# Side-chain changes in a minibinder against an Actinomycetota protein

The target is a virulence factor domain-containing protein from Actinomycetota, or possibly one domain of it: MATYQILYWDAIPVGVKATRDGRRGRVRKHLSSRFQIAVDAVATATGRTGEQTYMAGWSWGEPAEEPGDPRQVADRVVERLEADYPPRRLSDLRRSIIAAHRRGLNHREPG

The starting design is a 92-residue minibinder: SFENLFVGKLVAIVAAFMGDADEEEILKEAEFRLKKRGVPKEKRDYYSKIIYLRIMVEKNENDPEKKAKYEKELREVEKEFRKVLEKLKAQQ

Computed backbone of the complex, before any changes:
């Protein structure tokens, strides 16, 4: 069993870390570049490109466990994320995040 | 400026992803991302050091002695990099 976490910007995944023995044997693995491109597009579209606002978008997801060593788990999780987010679905996610951000601004100014 | 925005984004990404990684691991990650963006080797060596030092300044925000040490190193690397860039342009 190894524990893994997914790194997100807003709701967009970009990478995985996995470990069995804490810092020892930790494995980090990137998703493909299209995910980072989506992050950049959303950050720009929502005006979150400033030092504080961009930094605030990063978060680690909840820890989870899967069978295997850290490399096997990181590889499997990355492969699953890549399969779950083909370009069309990633584009839909990007639009959804932008729309939700705009609704949050409108809720502060009742319309 | 374009370069300030570019480096700032890489600092943020590398800081978030590498977390508590050591210097060698952080430098390798920065180098990887610079290479993917087409940064030539001569500039990559300096930009990766700059990215690392900016991360260390941020990490040591609450330790004035260590923060000042990394800030001094950052200024020295930036000064050296500027000299290298001017030499490269003069050779054109």
């Amino acid at each position: 069993m190894a524990t893994y976490q997914i790194l997100y910007w807003d709701a967009i995944p970009v990478g995985v870390k996995a470990t069995r023995d804490g810092r020892r044997g930790r494995v980090r693995k990137h998703l493909s570049s299209r995910f980072q491109i989506a992050v950049d597009a959303v950050a720009t579209a929502t005006g979150r490109t400033g030092e504080q606002t961009y930094m605030a978008g990063w978060s680690w997801g909840e820890p989870a466990e899967e069978p295997g060593d850290p490399r096997q788990v990181a590889d499997r999780v990355v492969e699953r994320l890549e399969a779950d987010y083909p370009p069309r679905r990633l584009s839909d996610l990007r639009r959804s995040i932008i729309a939700a951000h705009r609704r949050g601004l409108n809720h502060r100014e009742p319309g | 400026s374009f370069e300030n925005l570019f480096v700032g984004k890489l600092v943020a990404i590398v800081a978030a992803f590498m977390g508590d990684a050591d210097e060698e691991e952080i430098l390798k990650e920065a180098e990887f991302r610079l290479k993917k963006r087409g940064v030539p080797k001569e500039k990559r060596d300096y930009y990766s050091k700059i990215i690392y030092l900016r991360i260390m300044v941020e990490k040591n925000e609450n330790d004035p002695e260590k923060k000042a040490k990394y800030e001094k190193e950052l200024r020295e690397v930036e000064k050296e990099f500027r000299k290298v860039l001017e030499k490269l342009k003069a050779q054109q």

The target site combines strand residues, including L7, G15, R28, K29, H30, W58 and W60, with helical residues such as S33, Q36, D40, E51, Y54 and M55, and the loop arginines R23 and R26. The starting binder meets it mainly through helices 1 and 2.

All structures and outcomes here are computational predictions, and none has been measured. Each variant makes one change to the current lead, the best binder design so far.

## A12S

Problem: What happens when the binder's A12, in helix 1, gains a hydroxyl group?

Solution: A12S is expected to enhance affinity. Alanine rests against target Y54 and M55. Serine keeps the Y54 contact, gives up M55 and forms a hydrogen bond to target W58, which probably accounts for the gain while adding little bulk. This variant becomes the current lead, and A12S is carried forward.

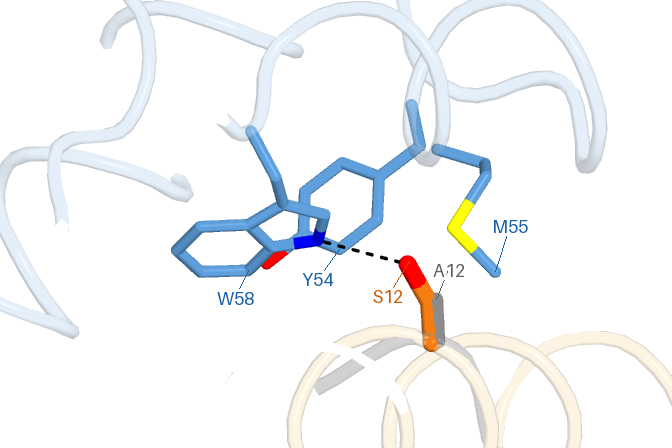
A12S is shown with the old side chain in gray, the new one in orange, and target Y54, M55 and W58 in blue. The close-ups each come from a single predicted structure, whose polar contacts are dashed; the description keeps to bonds found in a majority of the models.

## F17N

Problem: How does asparagine fare in place of the binder's F17 in helix 1?

Solution: F17N scores far below the current lead. Phenylalanine contacts target L7, G15, R28, K29, H30 and W60, and makes a backbone hydrogen bond to R28. Asparagine cannot be placed reliably, so its contacts are unknown, but a small polar amide is unlikely to cover the same surface.

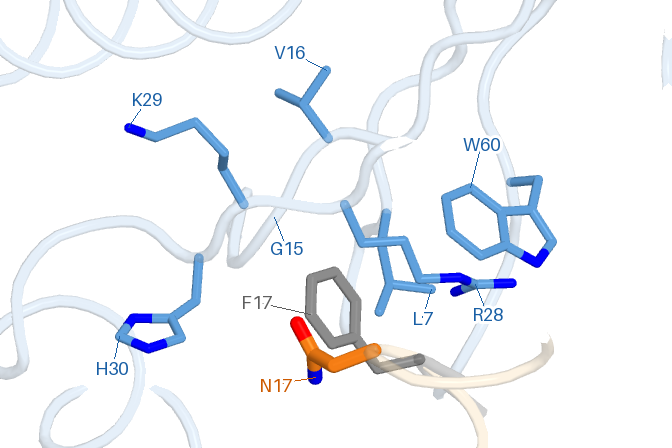
F17N is shown among target residues including L7, G15, R28, H30 and W60.

## R54E

Problem: What follows from reversing the charge of the binder's R54 in helix 3?

Solution: With R54E, the modelled interaction gets weaker. Arginine forms a salt bridge with target E51, whereas glutamate finds no lasting partner. Losing that pairing of opposite charges is the likely cost.

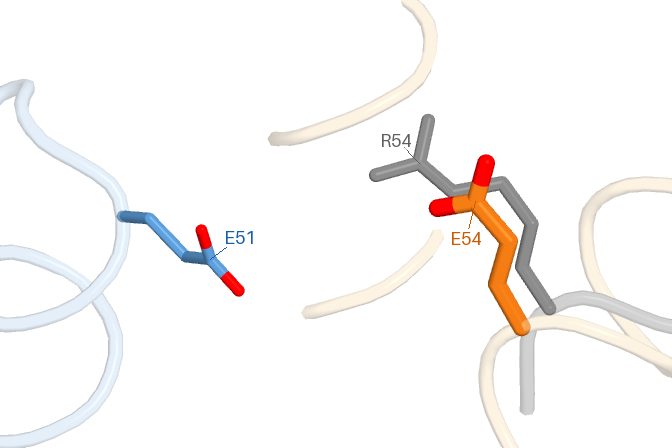
R54E appears with target E51.

## M18W

Problem: How does the binder respond to tryptophan in place of its M18 in helix 1?

Solution: M18W is predicted to be deleterious. Both residues lie against target R28, but only methionine makes a backbone hydrogen bond to it. The bulky indole may shift the backbone, and a new contact between binder F17 and target V16 apparently does not compensate.

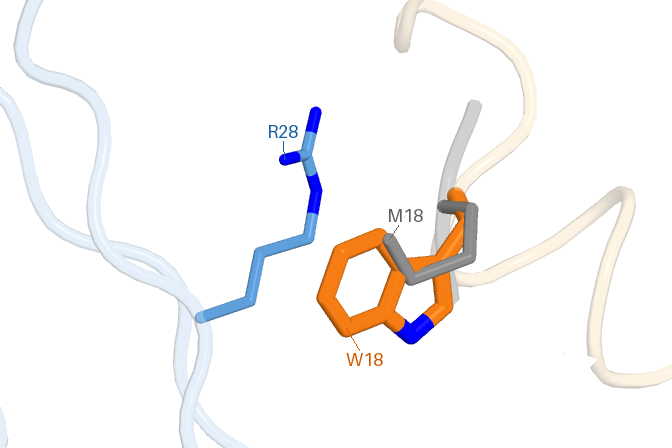
M18W is drawn with target R28.

## F32K

Problem: What is the effect of lysine at the binder's F32 in helix 2?

Solution: The F32K variant is expected to be a weaker binder. Phenylalanine sits against target H30, which lysine only grazes, and binder M18 loses its backbone hydrogen bond to target R28. A flat ring probably suits the histidine better than a flexible, charged chain.

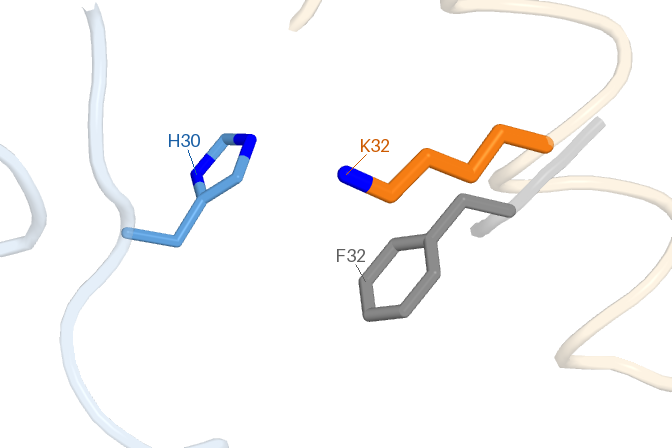
This view shows F32K and target H30.

## S12P

Problem: What does proline do in place of the binder's S12?

Solution: S12P is expected to reduce affinity sharply. Proline contacts target Y54 and M55, as alanine does, but lacks serine's hydrogen bond to target W58. Binder K9 also loses contact with target Y54, and binder F17 with target W60. Proline cannot donate a helical backbone hydrogen bond, so distortion of helix 1 may explain these wider losses.

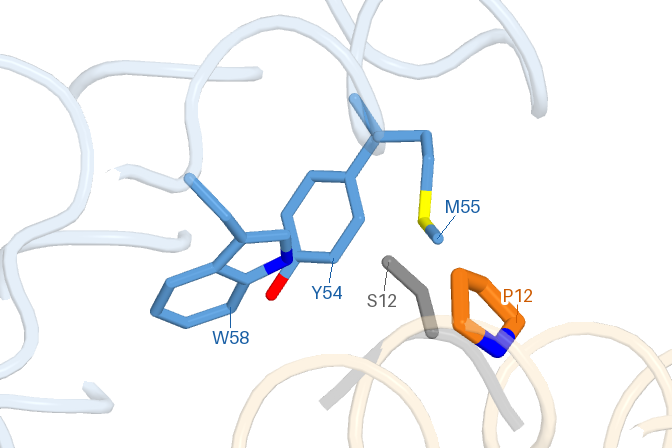
S12P is shown with target Y54, M55 and W58.

## F17M

Problem: How does methionine compare with the binder's F17?

Solution: F17M scores below the current lead. Methionine retains target L7, G15 and R28, including the backbone hydrogen bond, but loses K29, H30 and W60. Elsewhere, binder A16 reaches target L7 and binder E25 forms a salt bridge with target R28, while binder M18 loses its hydrogen bond to that arginine. A flexible hydrophobic chain seems to replace the ring only in part.

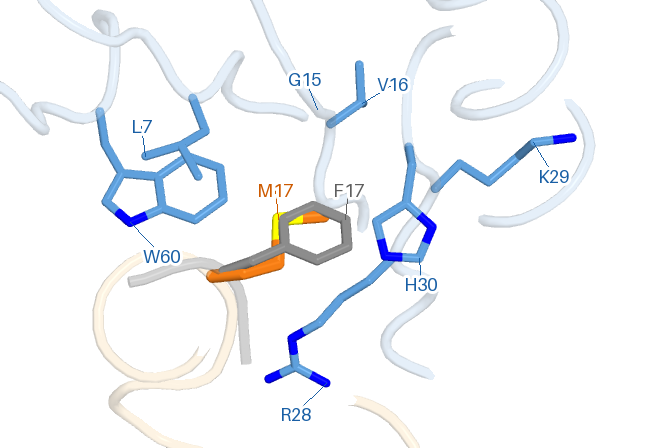
F17M appears among target residues including L7, G15, R28, K29, H30 and W60.

## A16L

Problem: What happens when the binder's A16, in helix 1, grows to leucine?

Solution: The modelled interaction gets much weaker with A16L. Alanine touches target W58, and leucine adds target L7. However, binder S12 loses both its contact with target Y54 and its hydrogen bond to W58, and binder F17 loses target K29. The branched side chain may push the helix out of position.

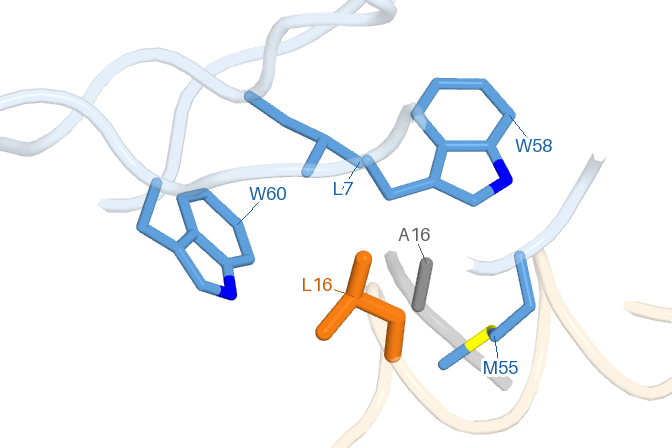
A16L is drawn with target L7, M55, W58 and W60.

## F17H

Problem: What comes of exchanging the ring of the binder's F17 for histidine's?

Solution: F17H is predicted to be strongly deleterious. Histidine keeps target L7, H30 and the backbone hydrogen bond to R28, but no longer lies against G15, R28, K29 or W60. Binder A16 gains target L7 and binder R33 hydrogen-bonds to target H30, while binder M18 loses its bond to target R28. Since methionine costs less, hydrophobic character seems to matter more here than a ring alone.

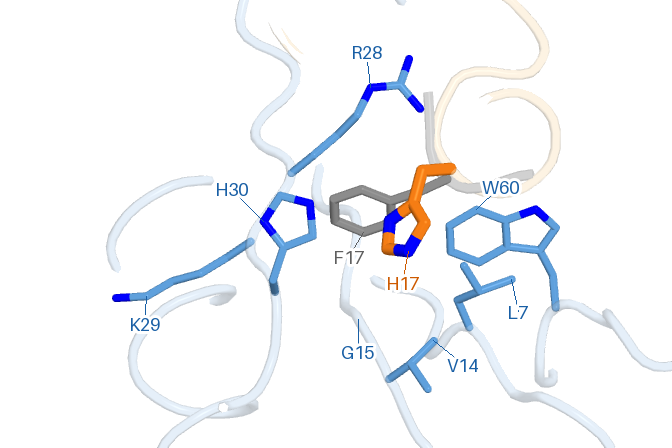
F17H is shown among target residues including L7, R28, H30 and W60.

## R37F

Problem: How does phenylalanine fare at the binder's R37 in helix 2?

Solution: R37F is predicted to be neutral and is not kept. Arginine only brushes target D40, and phenylalanine makes no persistent target contact, so there seems little to lose. A new contact between binder A16 and target L7 brings no evident benefit.

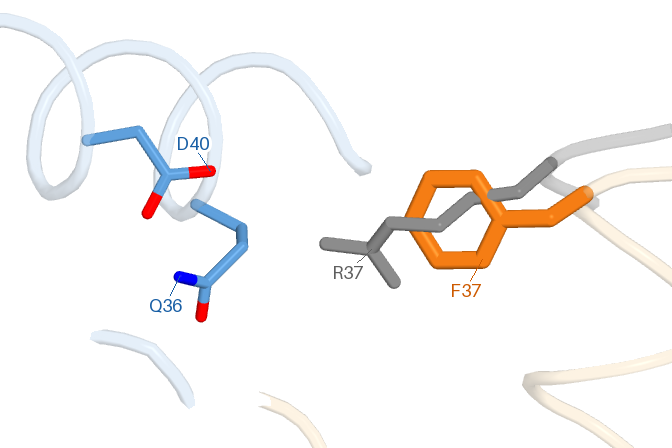
R37F appears with target Q36 and D40.

## R37K

Problem: What if the binder's R37 becomes lysine, retaining its positive charge?

Solution: R37K scores about level with the current lead, which stays in place. The faint contact with target D40 disappears and nothing steady replaces it, again suggesting that this position contributes little.

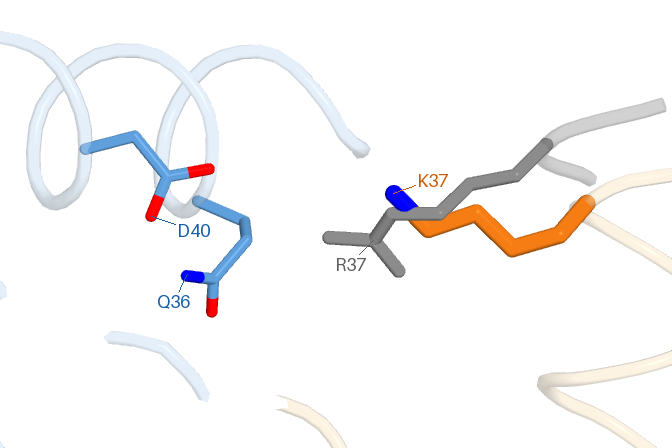
R37K is drawn with target Q36 and D40.

## E29D

Problem: What follows from shortening the binder's E29, in helix 2, to aspartate?

Solution: E29D is expected to leave affinity about the same and is not adopted. Glutamate rests against target H30 in the current lead. Aspartate hydrogen-bonds to that histidine, as does binder R33 in this variant. Either acid appears to suit the position.

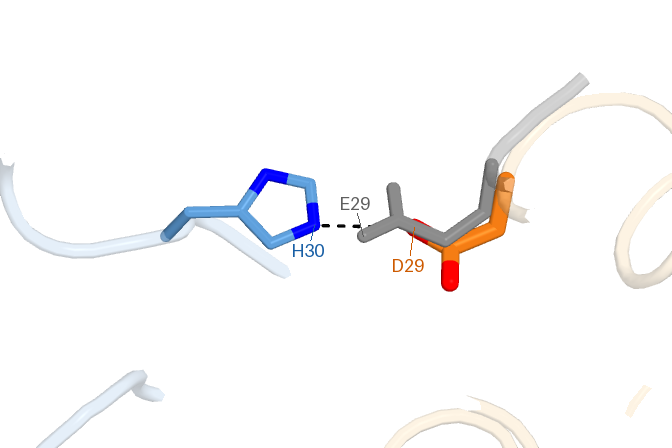
This view shows E29D and target H30.

## R54Y

Problem: What does tyrosine do in place of the binder's R54?

Solution: R54Y is expected to reduce affinity. The salt bridge to target E51 is gone, and the uncharged ring makes no stable contact instead. A penalty without charge reversal suggests that the bridge itself matters.

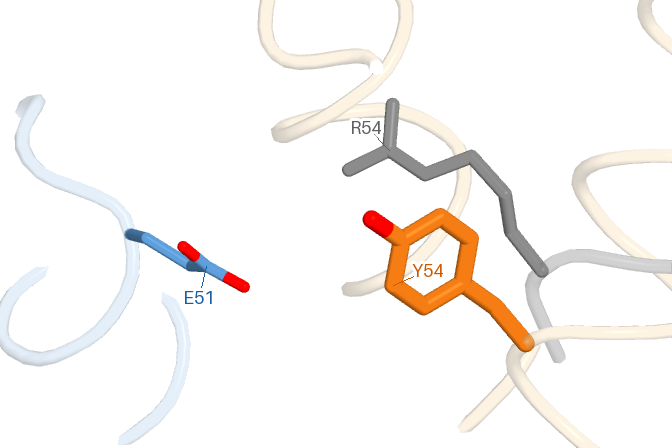
R54Y is shown with target E51.

## A16F

Problem: How does the binder respond to phenylalanine at its A16?

Solution: A16F scores below the current lead. Where alanine touches only target W58, the ring also reaches target L7, S59 and W60. These contacts do not explain the decline. Crowding is possible, but the smaller leucine does worse, so shape probably matters as well as size.

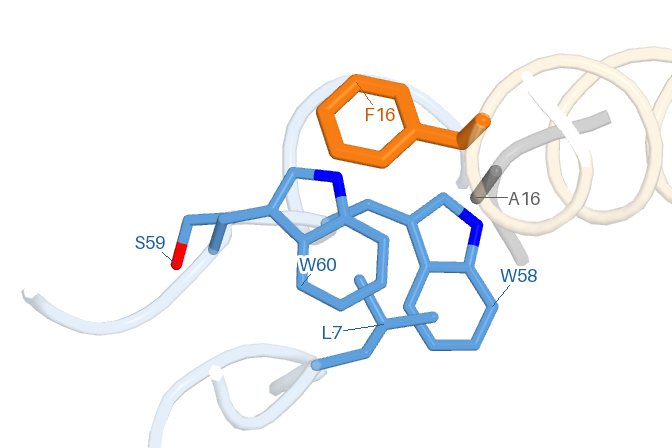
A16F appears with target L7, W58, S59 and W60.

## R54I

Problem: What is the effect of isoleucine at the binder's R54?

Solution: The R54I variant is expected to be a much weaker binder. Like glutamate and tyrosine, isoleucine loses the salt bridge to target E51 and gains no steady contact. That leaves its larger penalty unexplained, although a β-branched side chain may sit poorly in helix 3.

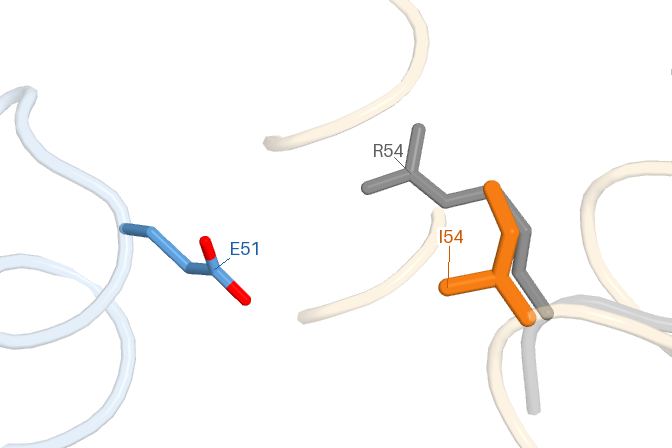
R54I is drawn with target E51.

## I13L

Problem: What happens when the binder's I13, in helix 1, becomes its isomer leucine?

Solution: I13L is predicted to be neutral, so isoleucine stays. Both side chains lie against target W58, which seems to accept either shape. Binder A16 gains target L7 and binder R37 forms a salt bridge with target D40, without a clear net effect.

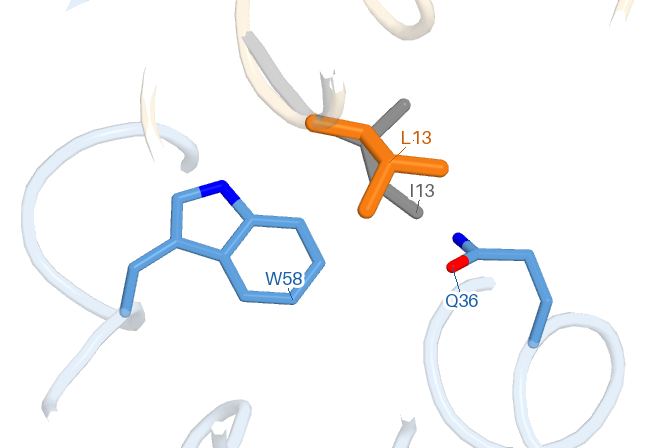
I13L is shown with target Q36 and W58.

## R33Q

Problem: How does glutamine compare with the binder's R33 in helix 2?

Solution: With R33Q, the modelled interaction gets stronger. Arginine makes only glancing contact with target H30 and Q36, and glutamine just brushes H30. No new contact explains the gain, though removing a long, charged side chain with no firm partner may help. R33Q joins A12S in the current lead.

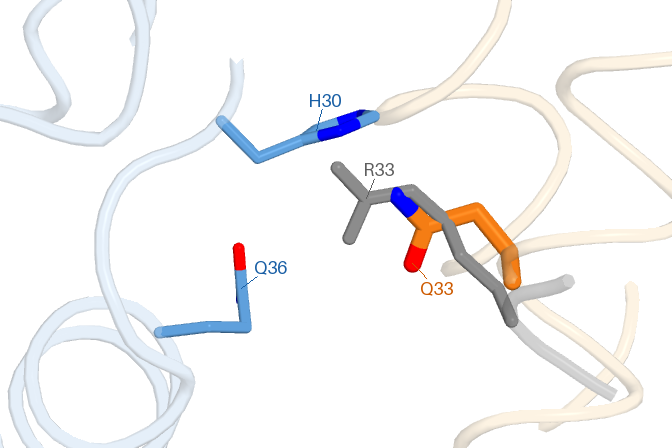
R33Q appears with target H30 and Q36.

## E61K

Problem: What follows from reversing the charge of E61 in a binder loop?

Solution: E61K scores about the same as the current lead and is not kept. Neither residue holds a contact with the target. Binder E58 no longer sits near the like-charged target E51, but this brings no evident advantage.

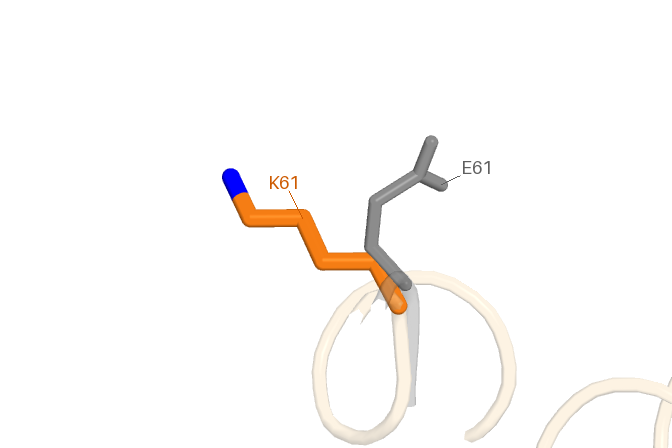
E61K is shown with no target residue near enough to be drawn.

## K36L

Problem: How does leucine fare at the binder's K36 in helix 2?

Solution: K36L is predicted to be deleterious. Lysine scarcely reaches target S33, whereas leucine settles against target S33 and Q36. Both are polar, so covering them with a hydrocarbon may displace water without replacing its hydrogen bonds.

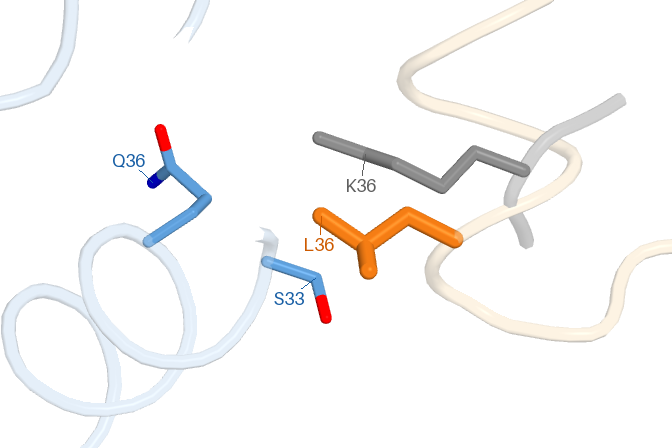
K36L is drawn with target S33 and Q36.

## The final design: A12S/R33Q

The best design carries A12S/R33Q and is expected to be a much stronger binder than the start: SFENLFVGKLVSIVAAFMGDADEEEILKEAEFQLKKRGVPKEKRDYYSKIIYLRIMVEKNENDPEKKAKYEKELREVEKEFRKVLEKLKAQQ

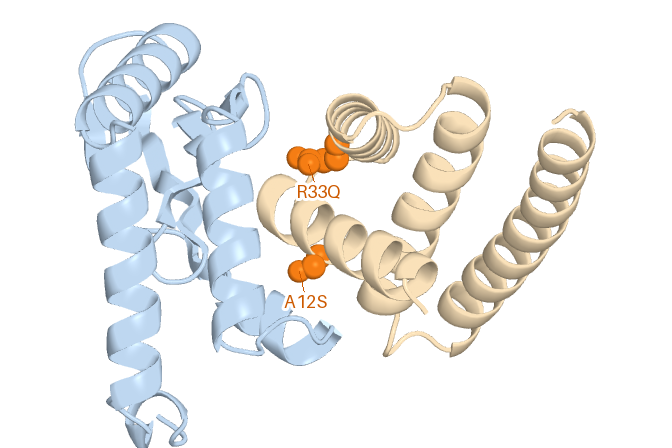
The final complex shows the target in pale blue and the binder in pale orange, with the side chains changed by A12S/R33Q as orange spheres.

## What this target wants from a binder

The final interface is modelled with confidence and centers on binder helix 1. The predictions favor a large hydrophobic ring at binder position 17, covering the target strands around L7, R28, H30 and W60. Beside target W58, they favor a small hydrogen-bonding serine at binder position 12, isoleucine or leucine at 13, and alanine at 16. Binder M18 is preferred to tryptophan against target R28.

Around this core, the predictions favor binder R54 paired with target E51. Near target H30, they favor phenylalanine at binder position 32 and glutamine over arginine at 33, and accept either acid at 29. The final model also has salt bridges from binder K9 to target D40 and from binder D20 to target R26 and R28, though no variant changes those positions.

The predictions argue against proline at binder position 12, bulky residues at 16, polar residues at 17, lysine at 32, leucine at 36 and loss of the arginine at 54. They favor preserving the fit of helix 1 over enlarging side chains to reach more of the target.